Editing a nanobody against a pyridoxamine 5'-phosphate oxidase family protein

The starting design is a 124-residue nanobody, a single antibody domain with binding loops called CDR1, CDR2 and CDR3. It has no clearly predicted place to sit on its target, a pyridoxamine 5'-phosphate oxidase family protein from Actinomycetes. Every structure and binding effect described here is computed, not measured.

The target sequence, which may be one domain of the protein, is: MMPRRHQITMTPAEIADFLDREKTLVLGVQRPEAPHLTAMWFVRRGSDLLLWTYARSQKAVSARRHGRASVLVESGTTYETLQGLSADCDVEIVEDPDDVLAIGAAIADRYGSAMLSADSADGRAAELRAAGRRRIGLVLHPTRYRTWDHRKLGATTTTTAT

The starting nanobody is: QVQLVESGGGLVQAGDSLRLACAASGITSRIRIMGWFRQAPGKEREYIARIKISIETGYYADSVKGRYTISRDNAKNTAYLQMNSLKPEDTANYYCAAALKSSSGTKPEEYDYWGQGTQVTVSS

Folding the sequences together gives this model.
Amino acid sequence: MMPRRHQITMTPAEIADFLDREKTLVLGVQRPEAPHLTAMWFVRRGSDLLLWTYARSQKAVSARRHGRASVLVESGTTYETLQGLSADCDVEIVEDPDDVLAIGAAIADRYGSAMLSADSADGRAAELRAAGRRRIGLVLHPTRYRTWDHRKLGATTTTTAT
Amino acid sequence: QVQLVESGGGLVQAGDSLRLACAASGITSRIRIMGWFRQAPGKEREYIARIKISIETGYYADSVKGRYTISRDNAKNTAYLQMNSLKPEDTANYYCAAALKSSSGTKPEEYDYWGQGTQVTVSS
């Protein structure tokens, strides 16, 4: 018996928890020949996803041209533990240097010493400014989600109770 | 359609604090920036502060930096302006504004919706 899709979809709270747990987002942007896909660090703010990238990158060029992107976040090593989220997003381009640094700081808070390694607050601020040089921010506004949580299949023991 | 209602204005003495609130209602999910401006008699509307919703960061005009703090309660769709160490030159009508597009947020023409204003009077 094939499960109905809505039986394994995530609630808004589960989406937030999943995005706060998972470390890597795959960003998809349009190109003439094929989509450009890259793995990126990100941070969630409400329903929005904050990223940053070099201003001259394919990601930035395509996002600026089309104003749209797709995202994928997934996990699990067995069929029964697969979880995922795909979203269509509007893309907000952030170019103001102070705003770019604010996005970078939010990402740095999430990834800690993997991103900023200096021992002092001034040293970390200098690292952040250096990392933000020639970058832009991308704020993704999801407009449509597609989600699945196969752990809900393991919870469907109720099919034997009726 | 977004409606903005300011509150919290009043008469205070120099050195006092006030907290202004701006409650947003209507289709608020499209708001990208909420800002505060002020206008003294005979003057043009002056940028004071803004908060960029998606990055949750407040920014300030030099004239108020260190004395004012902008914040937002996401659940109530309300922006706040905490004003400390008030001076007589802070006397003005204070306006809340909301923008549906990303921008610098420092110019009145970048804002799509405005409140009616709340008066702050600081006596010496």
């Amino acid at each position: 018996m094939m499960p109905r899709r809505h039986q394994i979809t995530m609630t808004p709270a589960e989406i937030a928890d999943f995005l706060d747990r998972e470390k890597t987002l795959v960003l998809g942007v349009q190109r003439p020949e094929a989509p450009h896909l890259t793995a990126m660090w990100f941070v969630r703010r409400g329903s929005d996803l904050l990223l940053w990238t070099y201003a001259r990158s394919q990601k930035a060029v395509s996002a600026r041209r089309h104003g749209r992107a797709s995202v994928l976040v997934e996990s699990g090593t067995t069929y029964e533990t697969l979880q995922g989220l795909s979203a269509d997003c509007d893309v907000e381009i952030v170019e103001d240097p102070d705003d770019v640094l604010a996005i970078g700081a939010a990402i740095a808070d999430r990834y800690g010493s993997a991103m900023l390694s200096a021992d002092s607050a001034d040293g970390r601020a200098a690292e952040l400014r250096a990392a933000g040089r020639r970058r832009i921010g991308l704020v993704l506004h999801p407009t449509r989600y597609r989600t699945w949580d196969h752990r809900k299949l393991g919870a469907t023991t109720t099919t034997t109770a009726t | 359609q977004v409606q903005l209602v300011e509150s919290g204005g009043g008469l205070v003495q120099a050195g006092d604090s006030l907290r202004l609130a701006c409650a947003a209602s209507g289709i608020t999910s499209r708001i990208r920036i909420m800002g505060w401006f002020r206008q003294a008699p005979g003057k043009e509307r002056e940028y004071i502060a803004r908060i960029k919703i998606s990055i949750e960061t407040g920014y300030y005009a030099d004239s108020v930096k260190g004395r004012y703090t902008i914040s937002r309660d996401n659940a109530k769709n309300t922006a706040y302006l905490q004003m400390n160490s008030l001076k007589p030159e802070d006397t003005a009508n204070y306006y809340c504004a909301a923008a549906l597009k990303s921008s610098s947020g420092t110019k009145p023409e970048e804002y799509d919706y405005w409140g009616q204003g709340t008066q702050v009077t600081v006596s010496s």

Residues are numbered sequentially along each chain, not by an antibody scheme. Each candidate edits the best nanobody so far, called the baseline, and is compared with it.

Does R32S, in CDR1, make this a better or a worse binder? A worse one, the prediction says, so R32 stays. The edit trades a long, positive side chain for a short, neutral one, but neither design has a reliable pose, so no contact explains the loss.

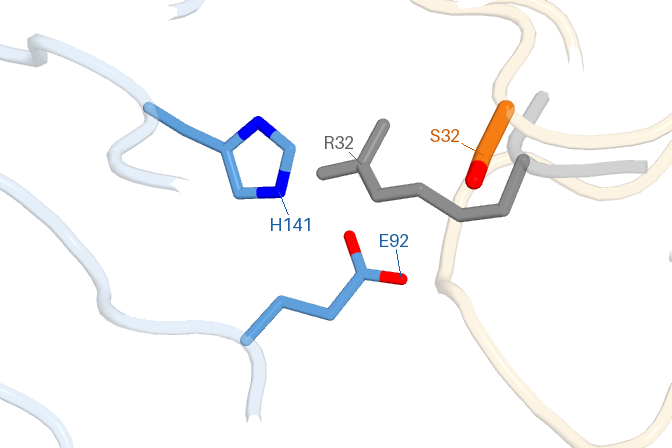
R32S with target E92 and H141, showing the old side chain in gray, the new one in orange and target residues in blue. Each close-up shows one of several predicted models, with close polar atoms joined by dashes; the text counts only contacts that most of the models share.

Would you keep E56S, in CDR2, or drop it? Drop it; predicted binding suffers. Serine shortens the side chain and removes a negative charge. With the nanobody's placement uncertain before and after, the reason remains open.

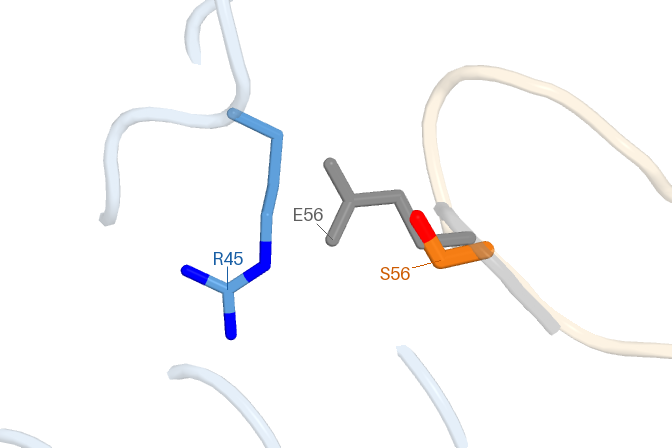
E56S with target R45.

Which better describes the Y59E candidate, also edited in CDR2: a stronger binder than the baseline, or a weaker one? A stronger one, as modelled, and it becomes the baseline. The nanobody now has a credible pose, with its E59 near target D96 and D99. Like charges normally repel, so these neighbours don't explain the gain. Removing the bulky tyrosine may matter more than adding glutamate.

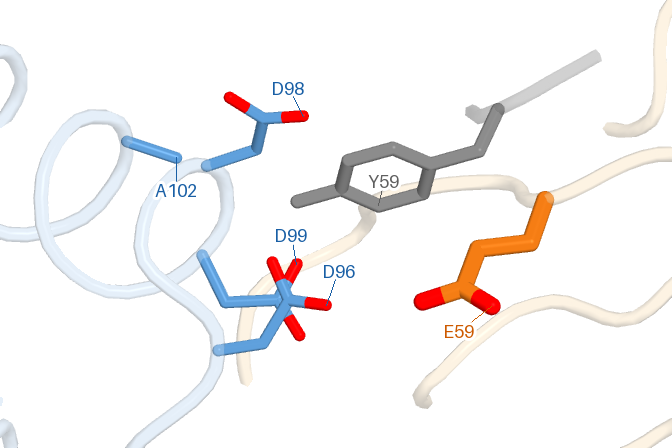
Y59E with target D96, D98, D99 and A102.

Which word fits binding after the CDR2 edit T57H: stronger or weaker? Weaker, by prediction, so T57 stays. The threonine hydrogen-bonds to D99 on a target helix. Histidine also bonds there and additionally rests against target D98, so the contacts alone don't account for the loss. The smaller threonine may simply fit more comfortably beside the helix.

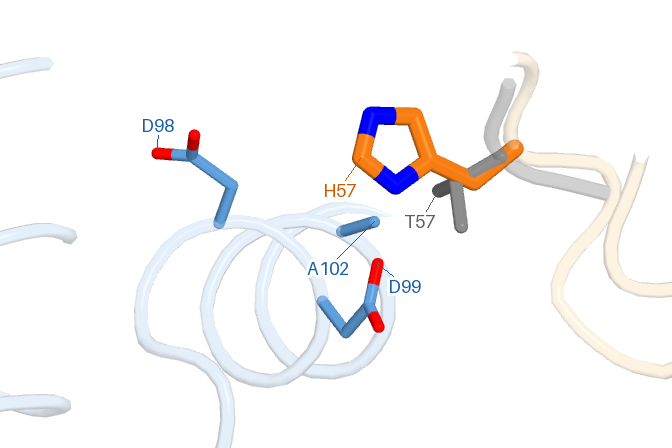
T57H with target D98, D99 and A102.

What is the consequence for binding of K52L/G58T, both in CDR2? Enhanced binding is predicted, and both edits join the baseline. K52 formed a salt bridge, a pairing of opposite charges, with target D99. Leucine gives that up but still touches D99 and adds contact with the target's hydrophobic V94. Position 58 makes no lasting target contact as either glycine or threonine.

Elsewhere, binder R32 gains a salt bridge to target E92 and binder R50 gains one to target D96, while binder S54 lets go of target D48. The new charge pairs could explain the improvement, but neither edit can be credited alone.

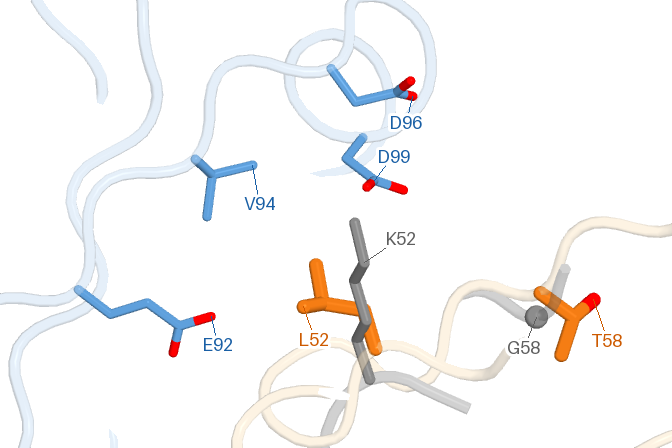
K52L/G58T with target E92, V94, D96 and D99.

Does R50G, in CDR2, turn the baseline into a better or a worse binder? A far worse one in the model, so R50 stays. The arginine forms salt bridges with target D96 and D99. Glycine has no side chain to reach them, and the nanobody no longer settles into a clear pose. This suggests that R50 anchors it to the acidic patch.

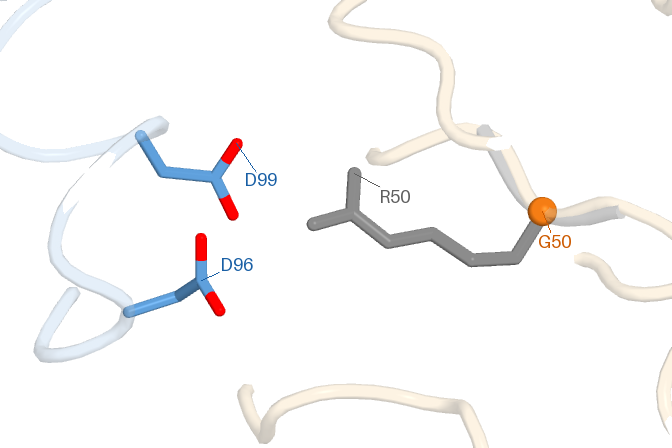
R50G laid onto the baseline's pose, with target D96 and D99.

Would you keep or drop S102K, in CDR3? Drop it; computed binding suffers badly. The serine sits against target E92 and hydrogen-bonds to it. Lysine still touches E92 but bonds to the backbone of target I93 instead.

Binder S54 regains target D48 and binder I55 meets target V94, but binder R32 loses its close packing with E92, and binder R50 loses its salt bridges to target D96 and D99. Although a positive charge looks suited to this acidic surface, the longer side chain seems to shift the interface at the expense of more valuable contacts.

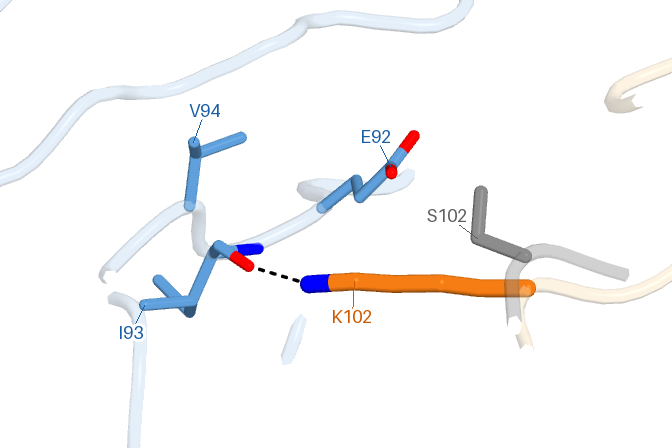
S102K with target E92, I93 and V94, with the old binder laid onto the new pose.

Is the L52Y candidate better described as a stronger binder than the baseline, or a weaker one? A much weaker one, by prediction, and it is set aside. Leucine at this CDR2 position lies against target V94 and D99, whereas tyrosine leaves the placement uncertain. Its large, rigid ring is probably too much for the space.

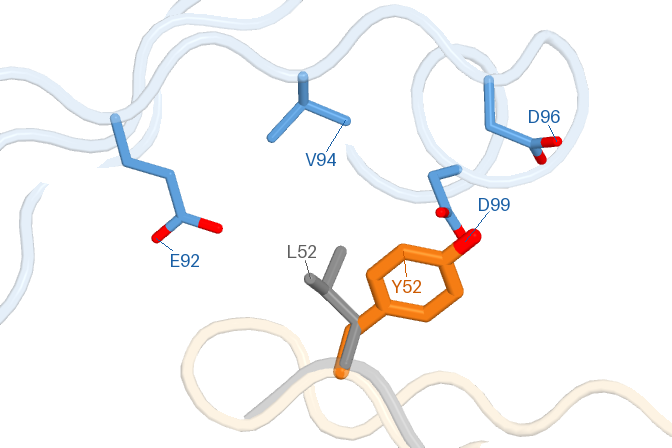
L52Y laid onto the baseline's pose, with target E92, V94, D96 and D99.

Stronger or weaker: which is the word for S54Y/S102T, spanning CDR2 and CDR3? Weaker, by a wide predicted margin, so both serines stay. In the baseline, each hydrogen-bonds to target E92, and S54 also touches target V139. The candidate has no dependable pose. Tyrosine adds a ring and threonine a methyl group, so crowding against the target's strands is plausible, but either edit or both could be responsible.

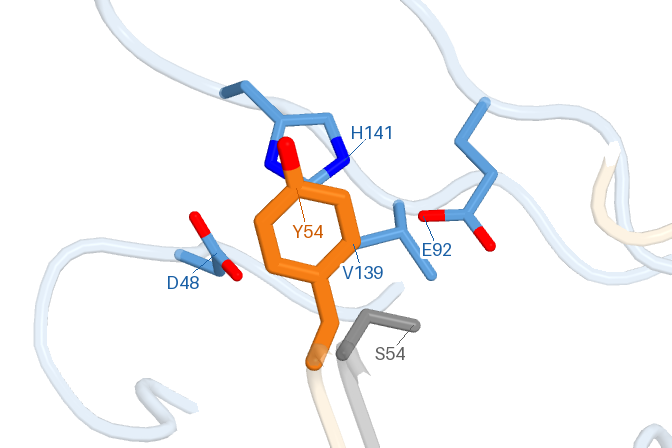
S54Y laid onto the baseline's pose, with target D48, E92, V139 and H141.

How would you sum up the effect of S54D on binding? Sharply reduced binding is predicted, and the baseline stands. In place of the serine that bonds to target E92 and touches V139, this edit puts a negative charge near the target's acidic E92 and D48. No clear pose emerges, and repulsion is a likely cause.

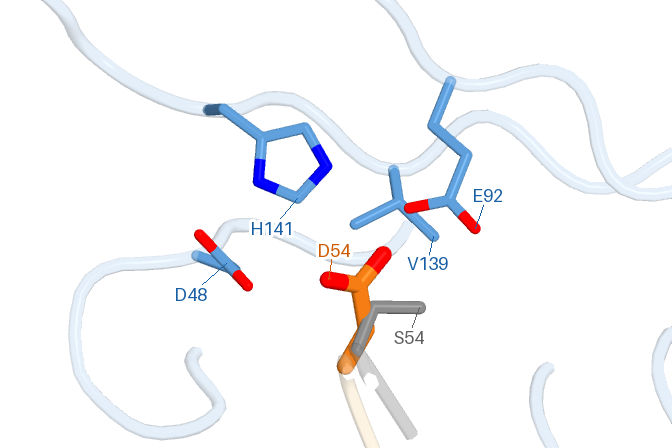
S54D laid onto the baseline's pose, with target D48, E92, V139 and H141.

Does L52H make the nanobody a better or a worse binder? A far better one, as computed, and it becomes the baseline. Leucine's contacts with target V94 and D99 give way to a hydrogen bond from histidine to target E92. Binder R32 gains a hydrogen bond to target H141, binder S54 leaves target E92 and V139 to bond with D48, and binder I55 loses touch with target L50.

Histidine may succeed because it offers a polar group that leucine lacks, in a shorter side chain than lysine or tyrosine. The rearranged bonds around it may also contribute.

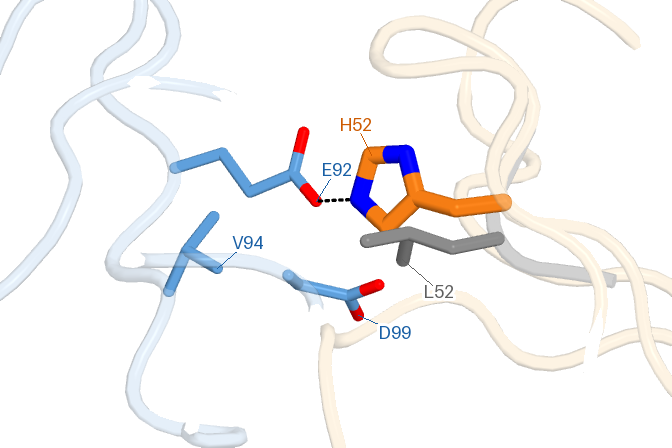
L52H with target E92, V94 and D99.

Is S102D one to keep or to drop? Drop it; expected binding falls steeply. This CDR3 serine now nestles against target E92 and V94 while hydrogen-bonding to E92. Aspartate would replace that hydrogen-bond donor with a negative charge facing another acid, which may be why the candidate has no settled pose.

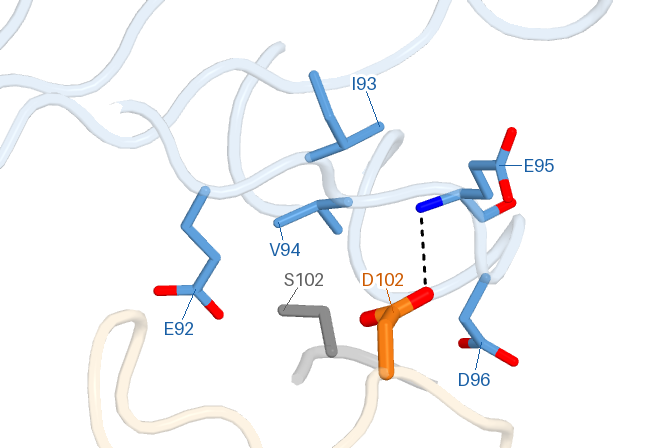
S102D with target E92, I93, V94, E95 and D96.

Which describes S54H/I55S, in CDR2: a stronger binder than the baseline, or a weaker one? A far weaker one in the prediction, so neither edit is kept. S54 bonds to target D48, while I55 lies against target V94, D99, I103 and V139, a mostly hydrophobic patch where strands meet a helix. The candidate cannot be placed reliably. Histidine may crowd its site and serine may leave the patch uncovered, but their effects can't be separated.

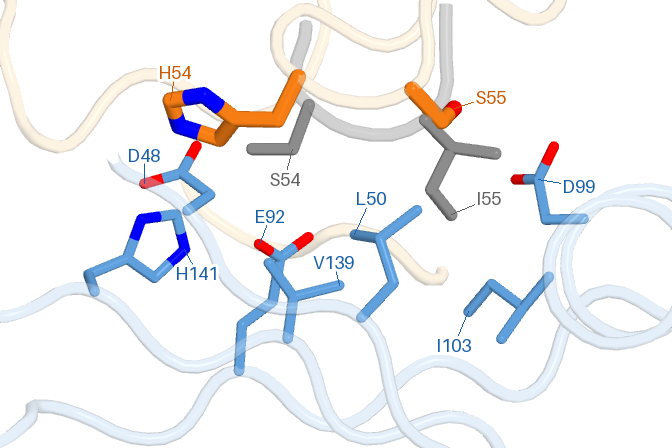
S54H/I55S laid onto the baseline's pose, with target D48, L50, E92, D99, I103, V139 and H141.

Which word suits binding after I55R: stronger or weaker? Much weaker, as modelled, so I55 stays. Arginine could in principle pair with target D99, but the isoleucine's other partners, V94, I103 and V139, are all nonpolar. The pose becomes uncertain, consistent with a site that prefers a compact hydrophobic side chain to a long, charged one.

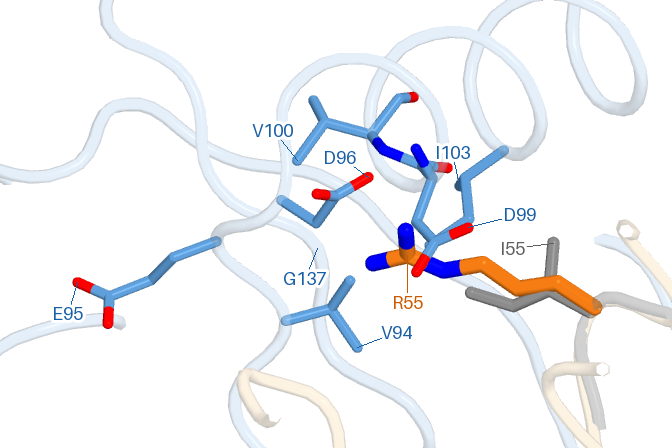
I55R laid onto the baseline's pose, with target V94, E95, D96, D99, V100, I103 and G137.

What does E59R/S104H, in CDR2 and CDR3, do to binding overall? Predicted binding is essentially unaltered, and the baseline stays. E59 sits near the like charges of target D96, D98 and D99, whereas arginine forms salt bridges with D96 and D98. S104 only grazes D96, whereas histidine hydrogen-bonds to it. However, binder R50 loses its own bridge to D96. The new side chains may be competing for a partner that was already engaged, cancelling the gain.

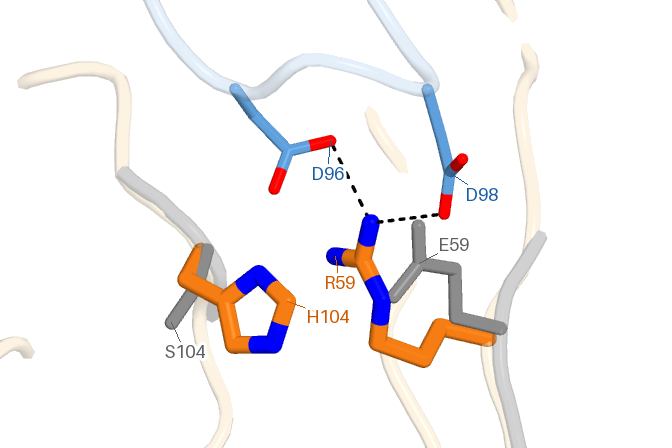
E59R/S104H with target D96 and D98.

Does E56Q, in CDR2, give a better or a worse binder? Neither; predicted binding stays comparable, and E56 is retained. The glutamate only brushes target R45, and the similarly sized, neutral glutamine makes no consistent target contact. The charge here appears to contribute little.

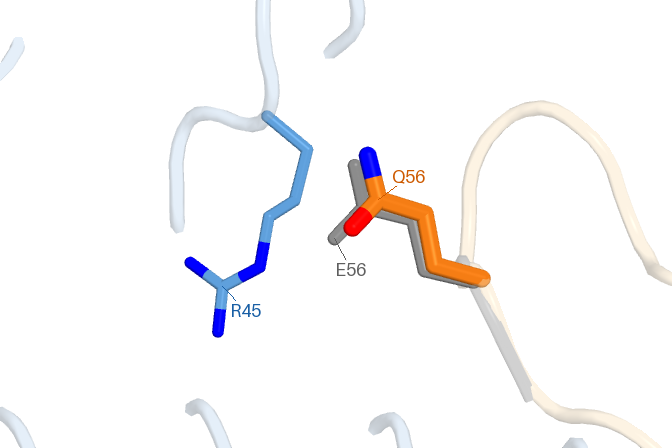
E56Q with target R45.

The best design overall is the L52H candidate, which carries K52H/G58T/Y59E relative to the start. It has a confidently modelled interface and is predicted to bind far better than the starting nanobody.

Its sequence is: QVQLVESGGGLVQAGDSLRLACAASGITSRIRIMGWFRQAPGKEREYIARIHISIETTEYADSVKGRYTISRDNAKNTAYLQMNSLKPEDTANYYCAAALKSSSGTKPEEYDYWGQGTQVTVSS

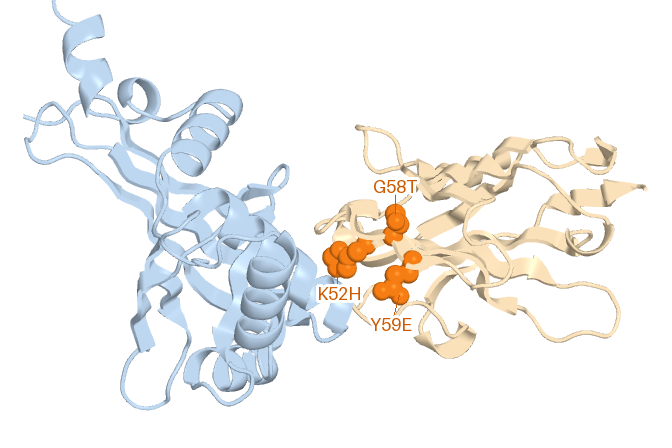
The final complex, with the target in pale blue, the binder in pale orange and side chains that differ from the start as orange spheres.

On this target, the predictions favor a binder that covers a small hydrophobic patch and meets the surrounding acids with well-placed arginines and hydrogen-bond donors. CDR2 does most of the work. Its hydrophobic I55 covers target V94, I103 and V139, its positive R50 pairs with target D96 and D99, and its compact, polar H52 bonds to target E92. From CDR1, R32 engages target E92 and H141. Small hydroxyl side chains suit binder positions 54, 57 and 102, which bond to target D48, D99 and E92 respectively.

The predictions argue against removing the binder's R32 or R50, placing aspartate at 54 or 102, or introducing tyrosine at 52, arginine at 55, histidine at 57 or lysine at 102. Charge appears less important at binder positions 56 and 59. Even on so acidic a surface, extra positive charge brings no predicted gain in the candidates where existing salt bridges are lost along the way.